# Fitting a nanobody to a nuclear transport factor 2 family protein

A tyrosine on one of the target's strands offers a binder both an aromatic ring to lean on and a hydroxyl for hydrogen bonding. It belongs to a nuclear transport factor 2 family protein from Gammaproteobacteria, paired here with a 124-residue nanobody. All structures and binding outcomes below come from computation, and none has been measured in a lab.

Target sequence: MNDSKKLEHFLHVQVEHWNKGDKEGFLGCYRDIAENGLDIEYVGYPKADPWVTLNAMWDQEREKIRIDILAAIVSGNEAACHHRNNRTTGEPATHTIELYKFENGHLSARYFIGR

Starting nanobody: QVQLVESGGGLVQAGGSLKVSCAASGRSISLYNLAWFRQAPGKEREFVSGITRSGITYYADSVKGRFTISRDNTKNTVSLQMDSLKPEDTAVYYCAAKDEDRSSGFWLIFIDYWGQGTQVTVSS

In silico complex, binder last:
Amino acid sequence: MNDSKKLEHFLHVQVEHWNKGDKEGFLGCYRDIAENGLDIEYVGYPKADPWVTLNAMWDQEREKIRIDILAAIVSGNEAACHHRNNRTTGEPATHTIELYKFENGHLSARYFIGR
Amino acid sequence: QVQLVESGGGLVQAGGSLKVSCAASGRSISLYNLAWFRQAPGKEREFVSGITRSGITYYADSVKGRFTISRDNTKNTVSLQMDSLKPEDTAVYYCAAKDEDRSSGFWLIFIDYWGQGTQVTVSS
Repeated sequence: MNDSKKLEHFLHVQVEHWNKGDKEGFLGCYRDIAENGLDIEYVGYPKADPWVTLNAMWDQEREKIRIDILAAIVSGNEAACHHRNNRTTGEPATHTIELYKFENGHLSARYFIGR
Repeated sequence: QVQLVESGGGLVQAGGSLKVSCAASGRSISLYNLAWFRQAPGKEREFVSGITRSGITYYADSVKGRFTISRDNTKNTVSLQMDSLKPEDTAVYYCAAKDEDRSSGFWLIFIDYWGQGTQVTVSS
């Protein structure tokens, strides 16, 4: 599977596992695509270890949020996604824009969080 | 509003130990997820360790096994025990608090309240 297809697959499957409540599947998607490294940046915020970030996202937010992919565009080894994060308590949804780069087994993600 | 004040920083030899503490006032820390960040000269502030309201802990890979975060809701403090210190641990250490009721999500990054920091210097 070429890099573009791997990236497209990852973008959808990670959200599928998130919505199903499958932590091992969710983390596994990142492990499988990011063989040579993973970087995650929340633009405008302090840095943290990407695996600490993913575990904390799951532990603290998974039960509160169901994700709709409103757009996912893949071009070569890059992608842009728009997620609507629906809150399970009925509060207004939040939105994220996620930019991905994937090359030689290294995945870089940059998240823009709507307030 | 909660106010956070760090203490316990200082100079220590490599291989030594130091405990930094953060006293909170204004509100109970039981309302918050708590974390320690650090910033070395010329570097960006980085996550070190965190502890949720329920007591789940997280550690950056660079400190795992050497640092221990704890919270004491009765004394309204959060502490970081730092063992086997290395020169690369030299930094200003910041206490941080996240209100779980905020909608912005990811608590380890989206800090609502910061302390002023305490300097930790590890000599070789």

Residues are numbered sequentially along each chain, with no antibody numbering scheme. At the start, the nanobody's CDR3 loop gathers Phe106, Ile109 and Phe110 around that target tyrosine, Tyr42. Tyr58 in CDR2 lies along a target helix, while the framework meets the target loop carrying Pro46 and Lys47. A script picks the swaps, applying them to the best sequence so far, the working design.

1. Would ordering L34M with I109V give me a better predicted binder? Yes, a better one. In CDR3, the smaller Val109 keeps isoleucine's contacts with target Tyr42 and Tyr45, and framework Arg45 now rests against target Pro46. Position 34 in CDR1 has no lasting contact before or after. Neither swap can be credited alone, and both join the working design.

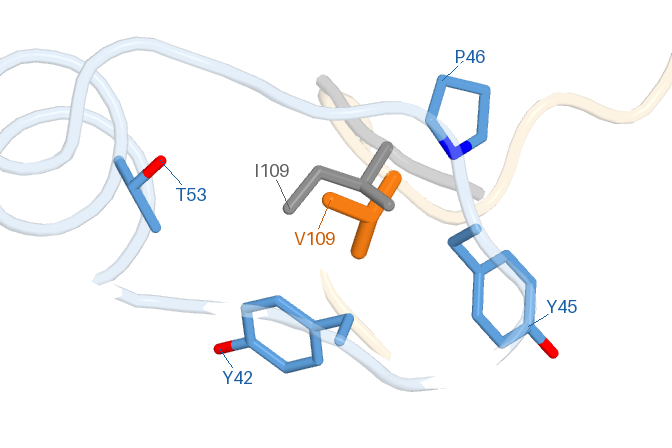
I109V beside target Tyr42, Tyr45 and Pro46, with the old side chain gray, the new one orange and target residues blue. Throughout, dashed lines are the polar contacts of just the one model drawn; some don't hold up in repeat predictions, and the text doesn't count them.

2. Is the variant with N33S, K98R and F106A predicted to bind less well than the working design? No, it is expected to bind far better. Phe106 in CDR3 spreads across target Tyr42, Thr53, Ala56, Met57 and Glu61, whereas alanine keeps only Tyr42. Position 33 in CDR1 loses a faint touch on target Gln60, and CDR3 position 98 has no steady partner either way. Some packing disappears elsewhere, but binder Tyr58 and Ser103 gain hydrogen bonds to target Gln60 and Glu61, respectively. Removing the ring may let the loop settle differently, though no variant isolates that swap. All three carry forward.

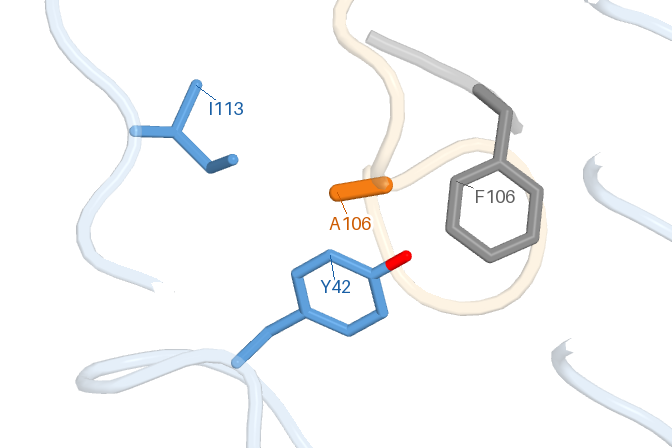
F106A with target Tyr42 and Ile113.

3. Would Y58F, R102S and L108P strengthen the modelled grip? No, they weaken it greatly in the prediction and are dropped. The variant has no reliable placement, so only the old contacts offer clues. Phenylalanine lacks the hydroxyl that binder Tyr58 offers target Asp59 and Gln60. Proline could bend CDR3 where Leu108 covers target Val52, Thr53 and Ala56. Any relief from removing binder Arg102's positive charge near target Arg115 is not enough.

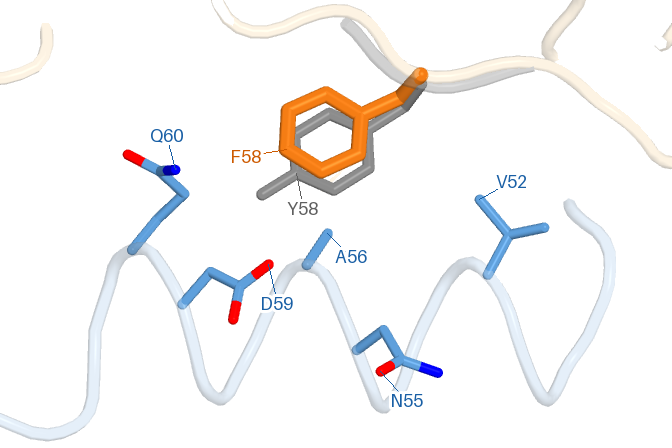
Y58F with target Ala56, Asp59 and Gln60.

4. Does S103L weaken or strengthen predicted binding? It weakens it sharply, leaving no trustworthy pose. Ser103 in CDR3 hydrogen-bonds to target Glu61 and has a backbone hydrogen bond with target Arg87. Leucine probably fits poorly because it brings greasy bulk, and no hydroxyl, among charged residues. Serine stays.

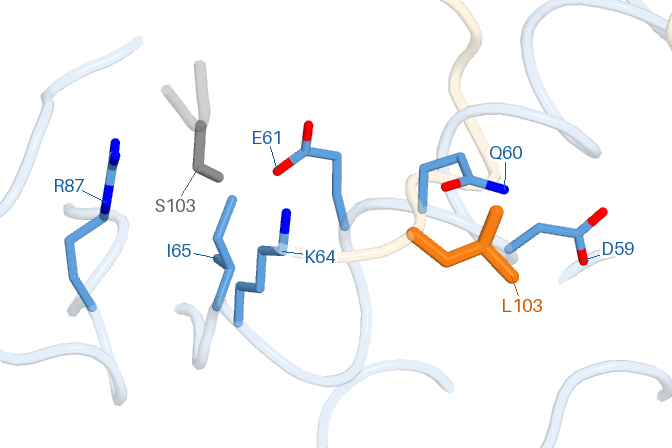
S103L with target Glu61, Lys64 and Arg87.

5. Would ordering Y58G get me a better binder, as modelled? No, a far worse one, with no dependable pose. Glycine removes both the CDR2 ring resting on target Ala56 and the hydroxyl that reaches target Asp59 and Gln60. This lone swap suggests that Tyr58 anchors the nanobody to the helix, and the tyrosine is kept.

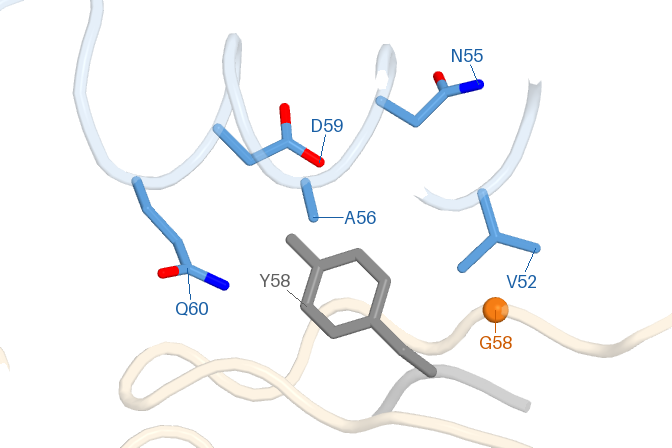
Y58G with target Val52, Ala56, Asp59 and Gln60.

6. Is the I56K and D101S variant expected to bind less well? Yes, less well, so neither swap is kept. Ile56 in CDR2 only grazes target Gln60, while lysine lies against target Asp59 and forms a salt bridge with it. CDR3 position 101 has no steady contact in either form. The contacts look favorable and do not explain the loss.

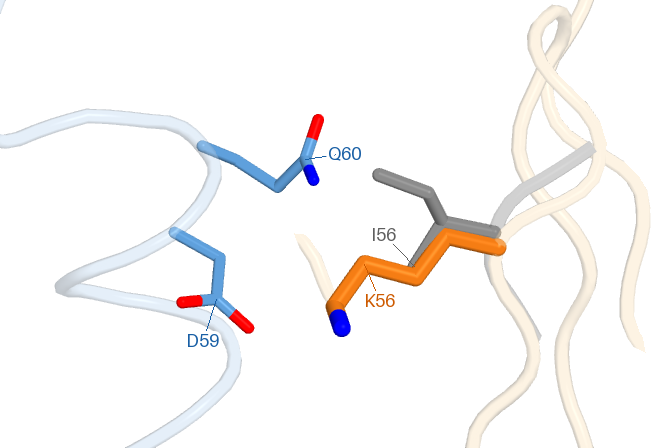
I56K with target Asp59 and Gln60.

7. Would G105D strengthen the predicted hold on the target? Yes, it does, and it enters the working design. Gly105 in CDR3 offers only a backbone hydrogen bond to target Tyr42. Aspartate keeps that and reaches further across the target's strands, forming a salt bridge with Arg87, hydrogen-bonding to Asn85 and Thr94, and touching Thr96 and Ile113. A short acidic side chain seems well matched to this cluster of positive charge and hydrogen bond donors.

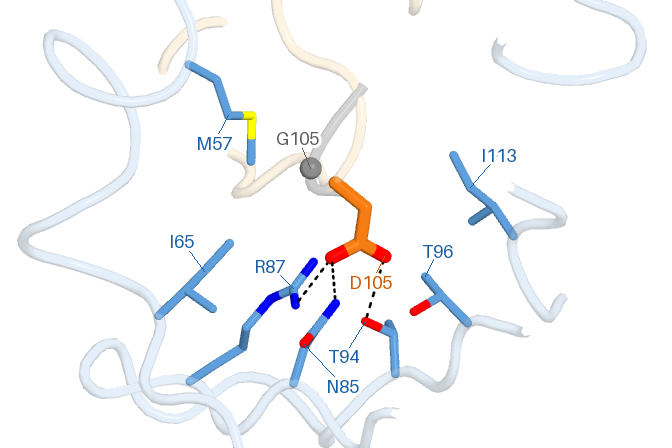
G105D with target Asn85, Arg87, Thr94 and Thr96.

8. Does D105Y weaken or strengthen computed binding? It weakens it, so aspartate stays. Tyrosine retains the backbone bond to target Tyr42, nestles against target Tyr42, Met57, Asn85, Thr96 and Ile113, and hydrogen-bonds to target Glu98. The wider packing apparently cannot repay the lost bonds to target Arg87, Asn85 and Thr94.

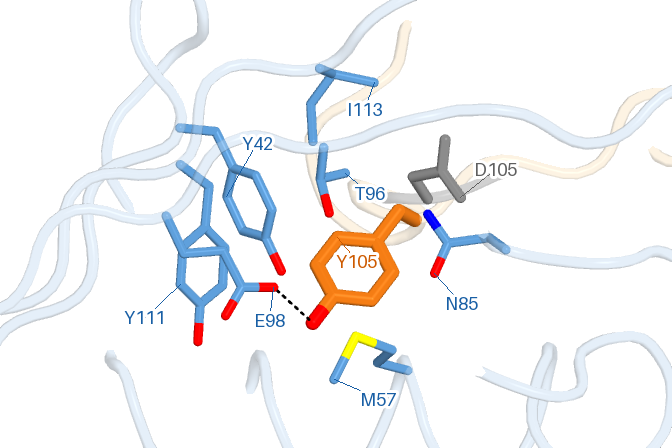
D105Y with target Tyr42, Met57, Asn85 and Glu98.

9. Would D105I be a better binder to order, going by the prediction? No, a far worse one, and it is discarded. Of aspartate's target partners, isoleucine keeps only Ile113. Its neighbors suffer too: binder Ser103 lets go of target Arg87, and binder Ser104 loses its backbone bond with target Glu61. A purely nonpolar side chain here seems to unsettle this stretch of CDR3.

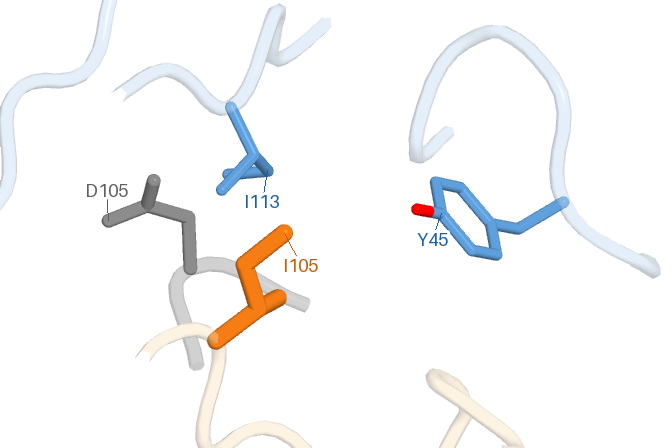
D105I with target Tyr45 and Ile113.

10. Does the variant with T52R, D101L and S103G bind less well in the model? Yes, much less well, with no credible pose, and none of the swaps is kept. Glycine strips the hydroxyl from binder Ser103, which now engages target Glu61, Arg87 and, through a backbone bond, Glu91. Thr52 in CDR2 only brushes target Gln60, and binder Asp101 has no regular partner. Serine's loss is a plausible cause, but this variant cannot apportion blame.

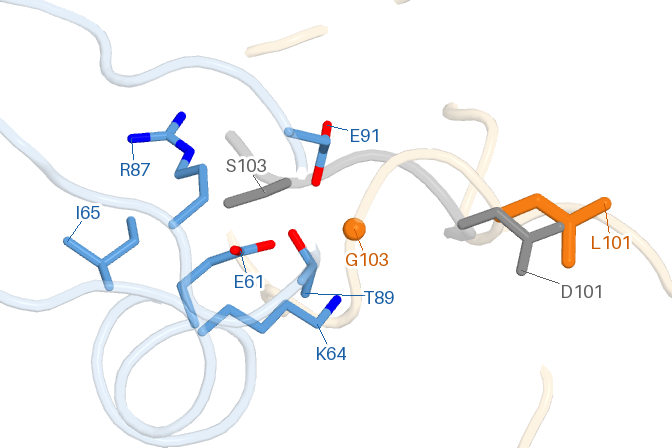
S103G and D101L with target Glu61, Arg87 and Glu91.

11. Would T52N, S103A and S104A tighten the predicted grip? No, they loosen it severely and are set aside. No convincing complex emerges. The alanines remove hydroxyls where CDR3 meets target Glu61 and Arg87, which may disturb both the bonds and the loop's shape. Asparagine at binder position 52, near target Gln60, could also contribute.

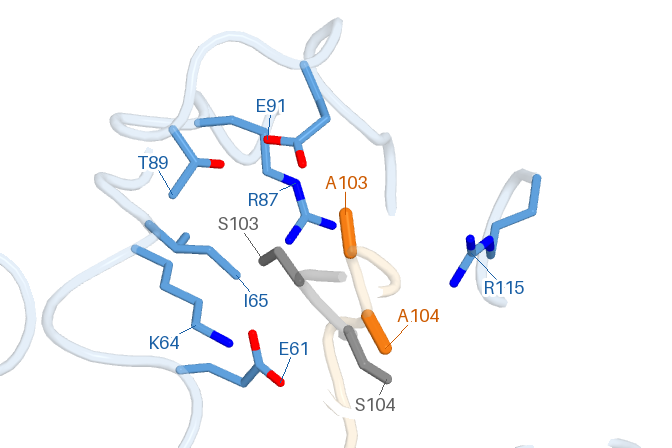
S103A and S104A with target Glu61, Arg87 and Glu91.

12. Do S103R and V109A weaken or strengthen modelled binding? They weaken it greatly, leaving the pose uncertain, and both are dropped. Arginine would put a long, positive side chain near target Arg87, while alanine trims the binder valine that sits against target Tyr42, Tyr45 and Pro46. Either could be costly.

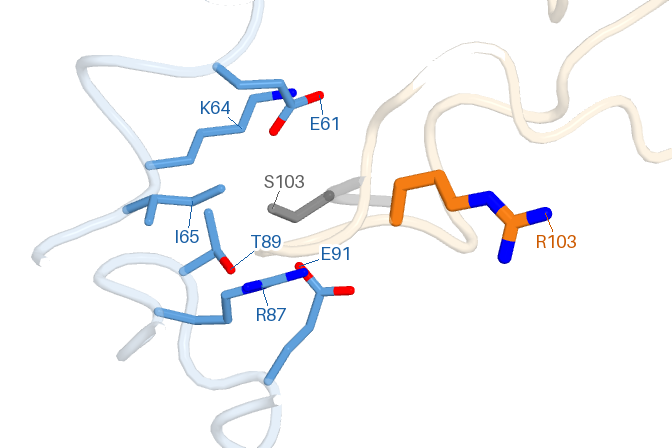
S103R with target Glu61, Lys64, Arg87 and Glu91.

13. Would ordering S104L give me a better predicted binder than I have now? No, a much worse one, so serine remains. Leucine finds target Thr94, but this CDR3 position loses its backbone bond with target Glu61. Farther away, framework Arg45 and Glu46 lose their packing against target Pro46 and Lys47. Although binder Tyr58 and Ser103 pick up contacts, the added bulk may shift how the whole nanobody sits.

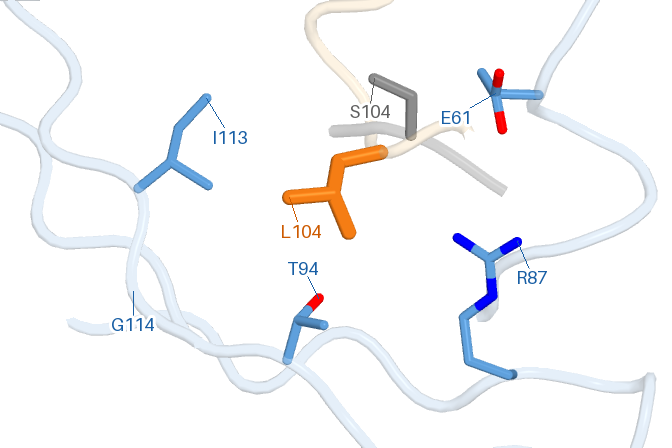
S104L with target Glu61, Arg87 and Thr94.

14. Is T52R alone predicted to bind less well than the working design? Yes, far less well, with no reliable pose, and it is rejected. Binder Thr52 hardly meets target Gln60, so lost contacts explain little; perhaps arginine's size or charge cannot be accommodated. This swap could account for variant 10's result even without its companions.

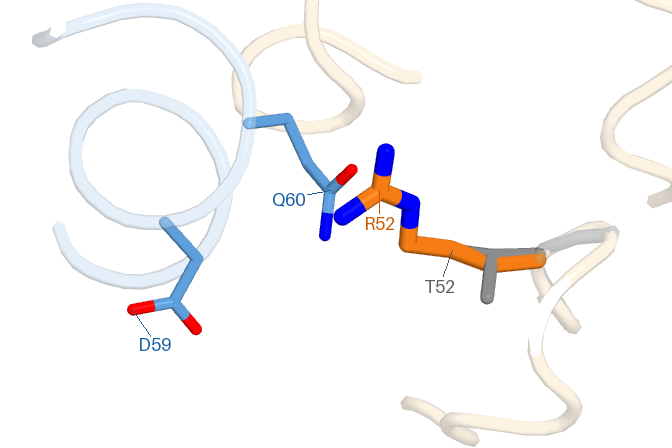
T52R with target Asp59 and Gln60.

15. Would F110M strengthen the computed grip? No, predicted binding stays roughly where it was, and Phe110 remains in CDR3. Methionine keeps the contact with target Tyr45 and adds target Ile113. Binder Ser103 trades its bond to target Glu61 for new contacts with target Lys64 and Glu91, and binder Asp105 loses its backbone bond to target Tyr42. The changes appear to balance.

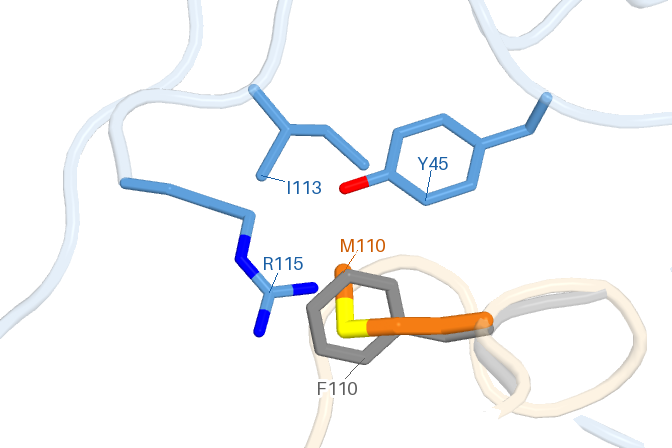
F110M with target Tyr45 and Ile113.

16. Does S103R by itself weaken or strengthen predicted binding? It weakens it and is not kept. Arginine makes a salt bridge with target Glu91 but presses against the positive target residues Lys64 and Arg87. Serine's hydrogen bonds go, as does binder Ser104's backbone bond with target Glu61. The loss is milder than in variant 12, suggesting that V109A adds to the damage there.

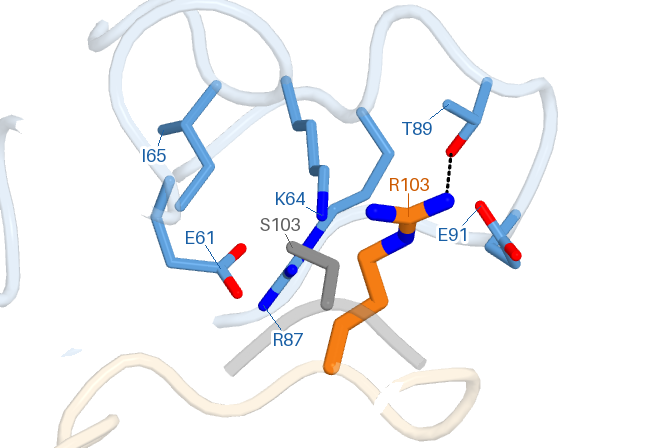
S103R with target Lys64, Arg87 and Glu91.

17. Would ordering F110A give me a better binder in the model? No, an equivalent one, so the working design is unchanged. Alanine still touches target Tyr45, as phenylalanine does. Together with the methionine result, this suggests that binder position 110 has little need for a ring.

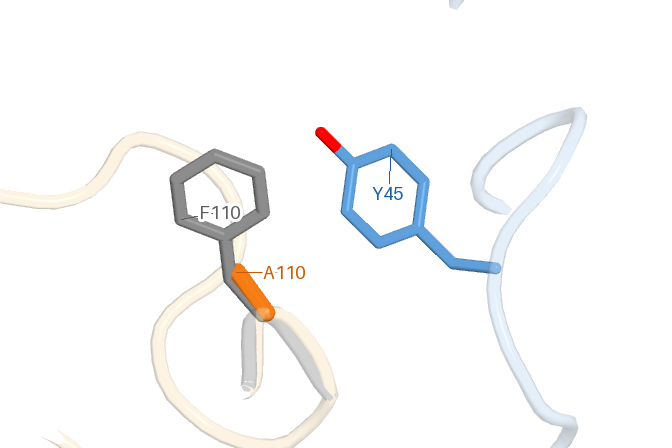
F110A with target Tyr45.

The best design overall is variant 7, which carries N33S, L34M, K98R, G105D, F106A and I109V. Its interface is confidently modelled, and it is predicted to bind far better than the starting nanobody.

Final sequence: QVQLVESGGGLVQAGGSLKVSCAASGRSISLYSMAWFRQAPGKEREFVSGITRSGITYYADSVKGRFTISRDNTKNTVSLQMDSLKPEDTAVYYCAARDEDRSSDAWLVFIDYWGQGTQVTVSS

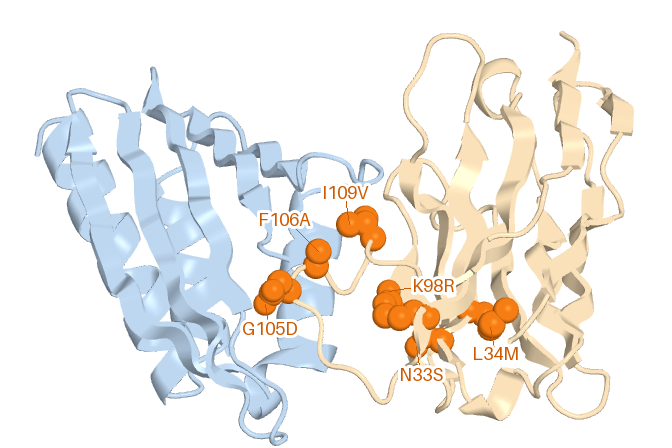
The final complex, with the target pale blue, the binder pale orange and side chains that differ from the start as orange spheres.

For this target, the predictions favor a compact, polar stretch of CDR3. Binder position 105 does best with aspartate facing target Arg87, Asn85 and Thr94, the only gain traced to a single swap. Serines at binder positions 103 and 104 suit the charged surface around target Glu61, and CDR2 does best keeping Tyr58, with its ring on the target helix and its hydroxyl by target Asp59 and Gln60.

Around these, the favored design supplies nonpolar packing. Binder Ala106 and Val109 meet target Tyr42, binder Trp107 and Leu108 cover the helix, and framework Phe37, Phe47 and Trp114 hold the target's Pro46 loop, though none of these is tested alone. Binder position 110 tolerates smaller nonpolar side chains. The predictions argue against bulky replacements at binder positions 103 to 105, arginine at 52, and removing the side chain at 58.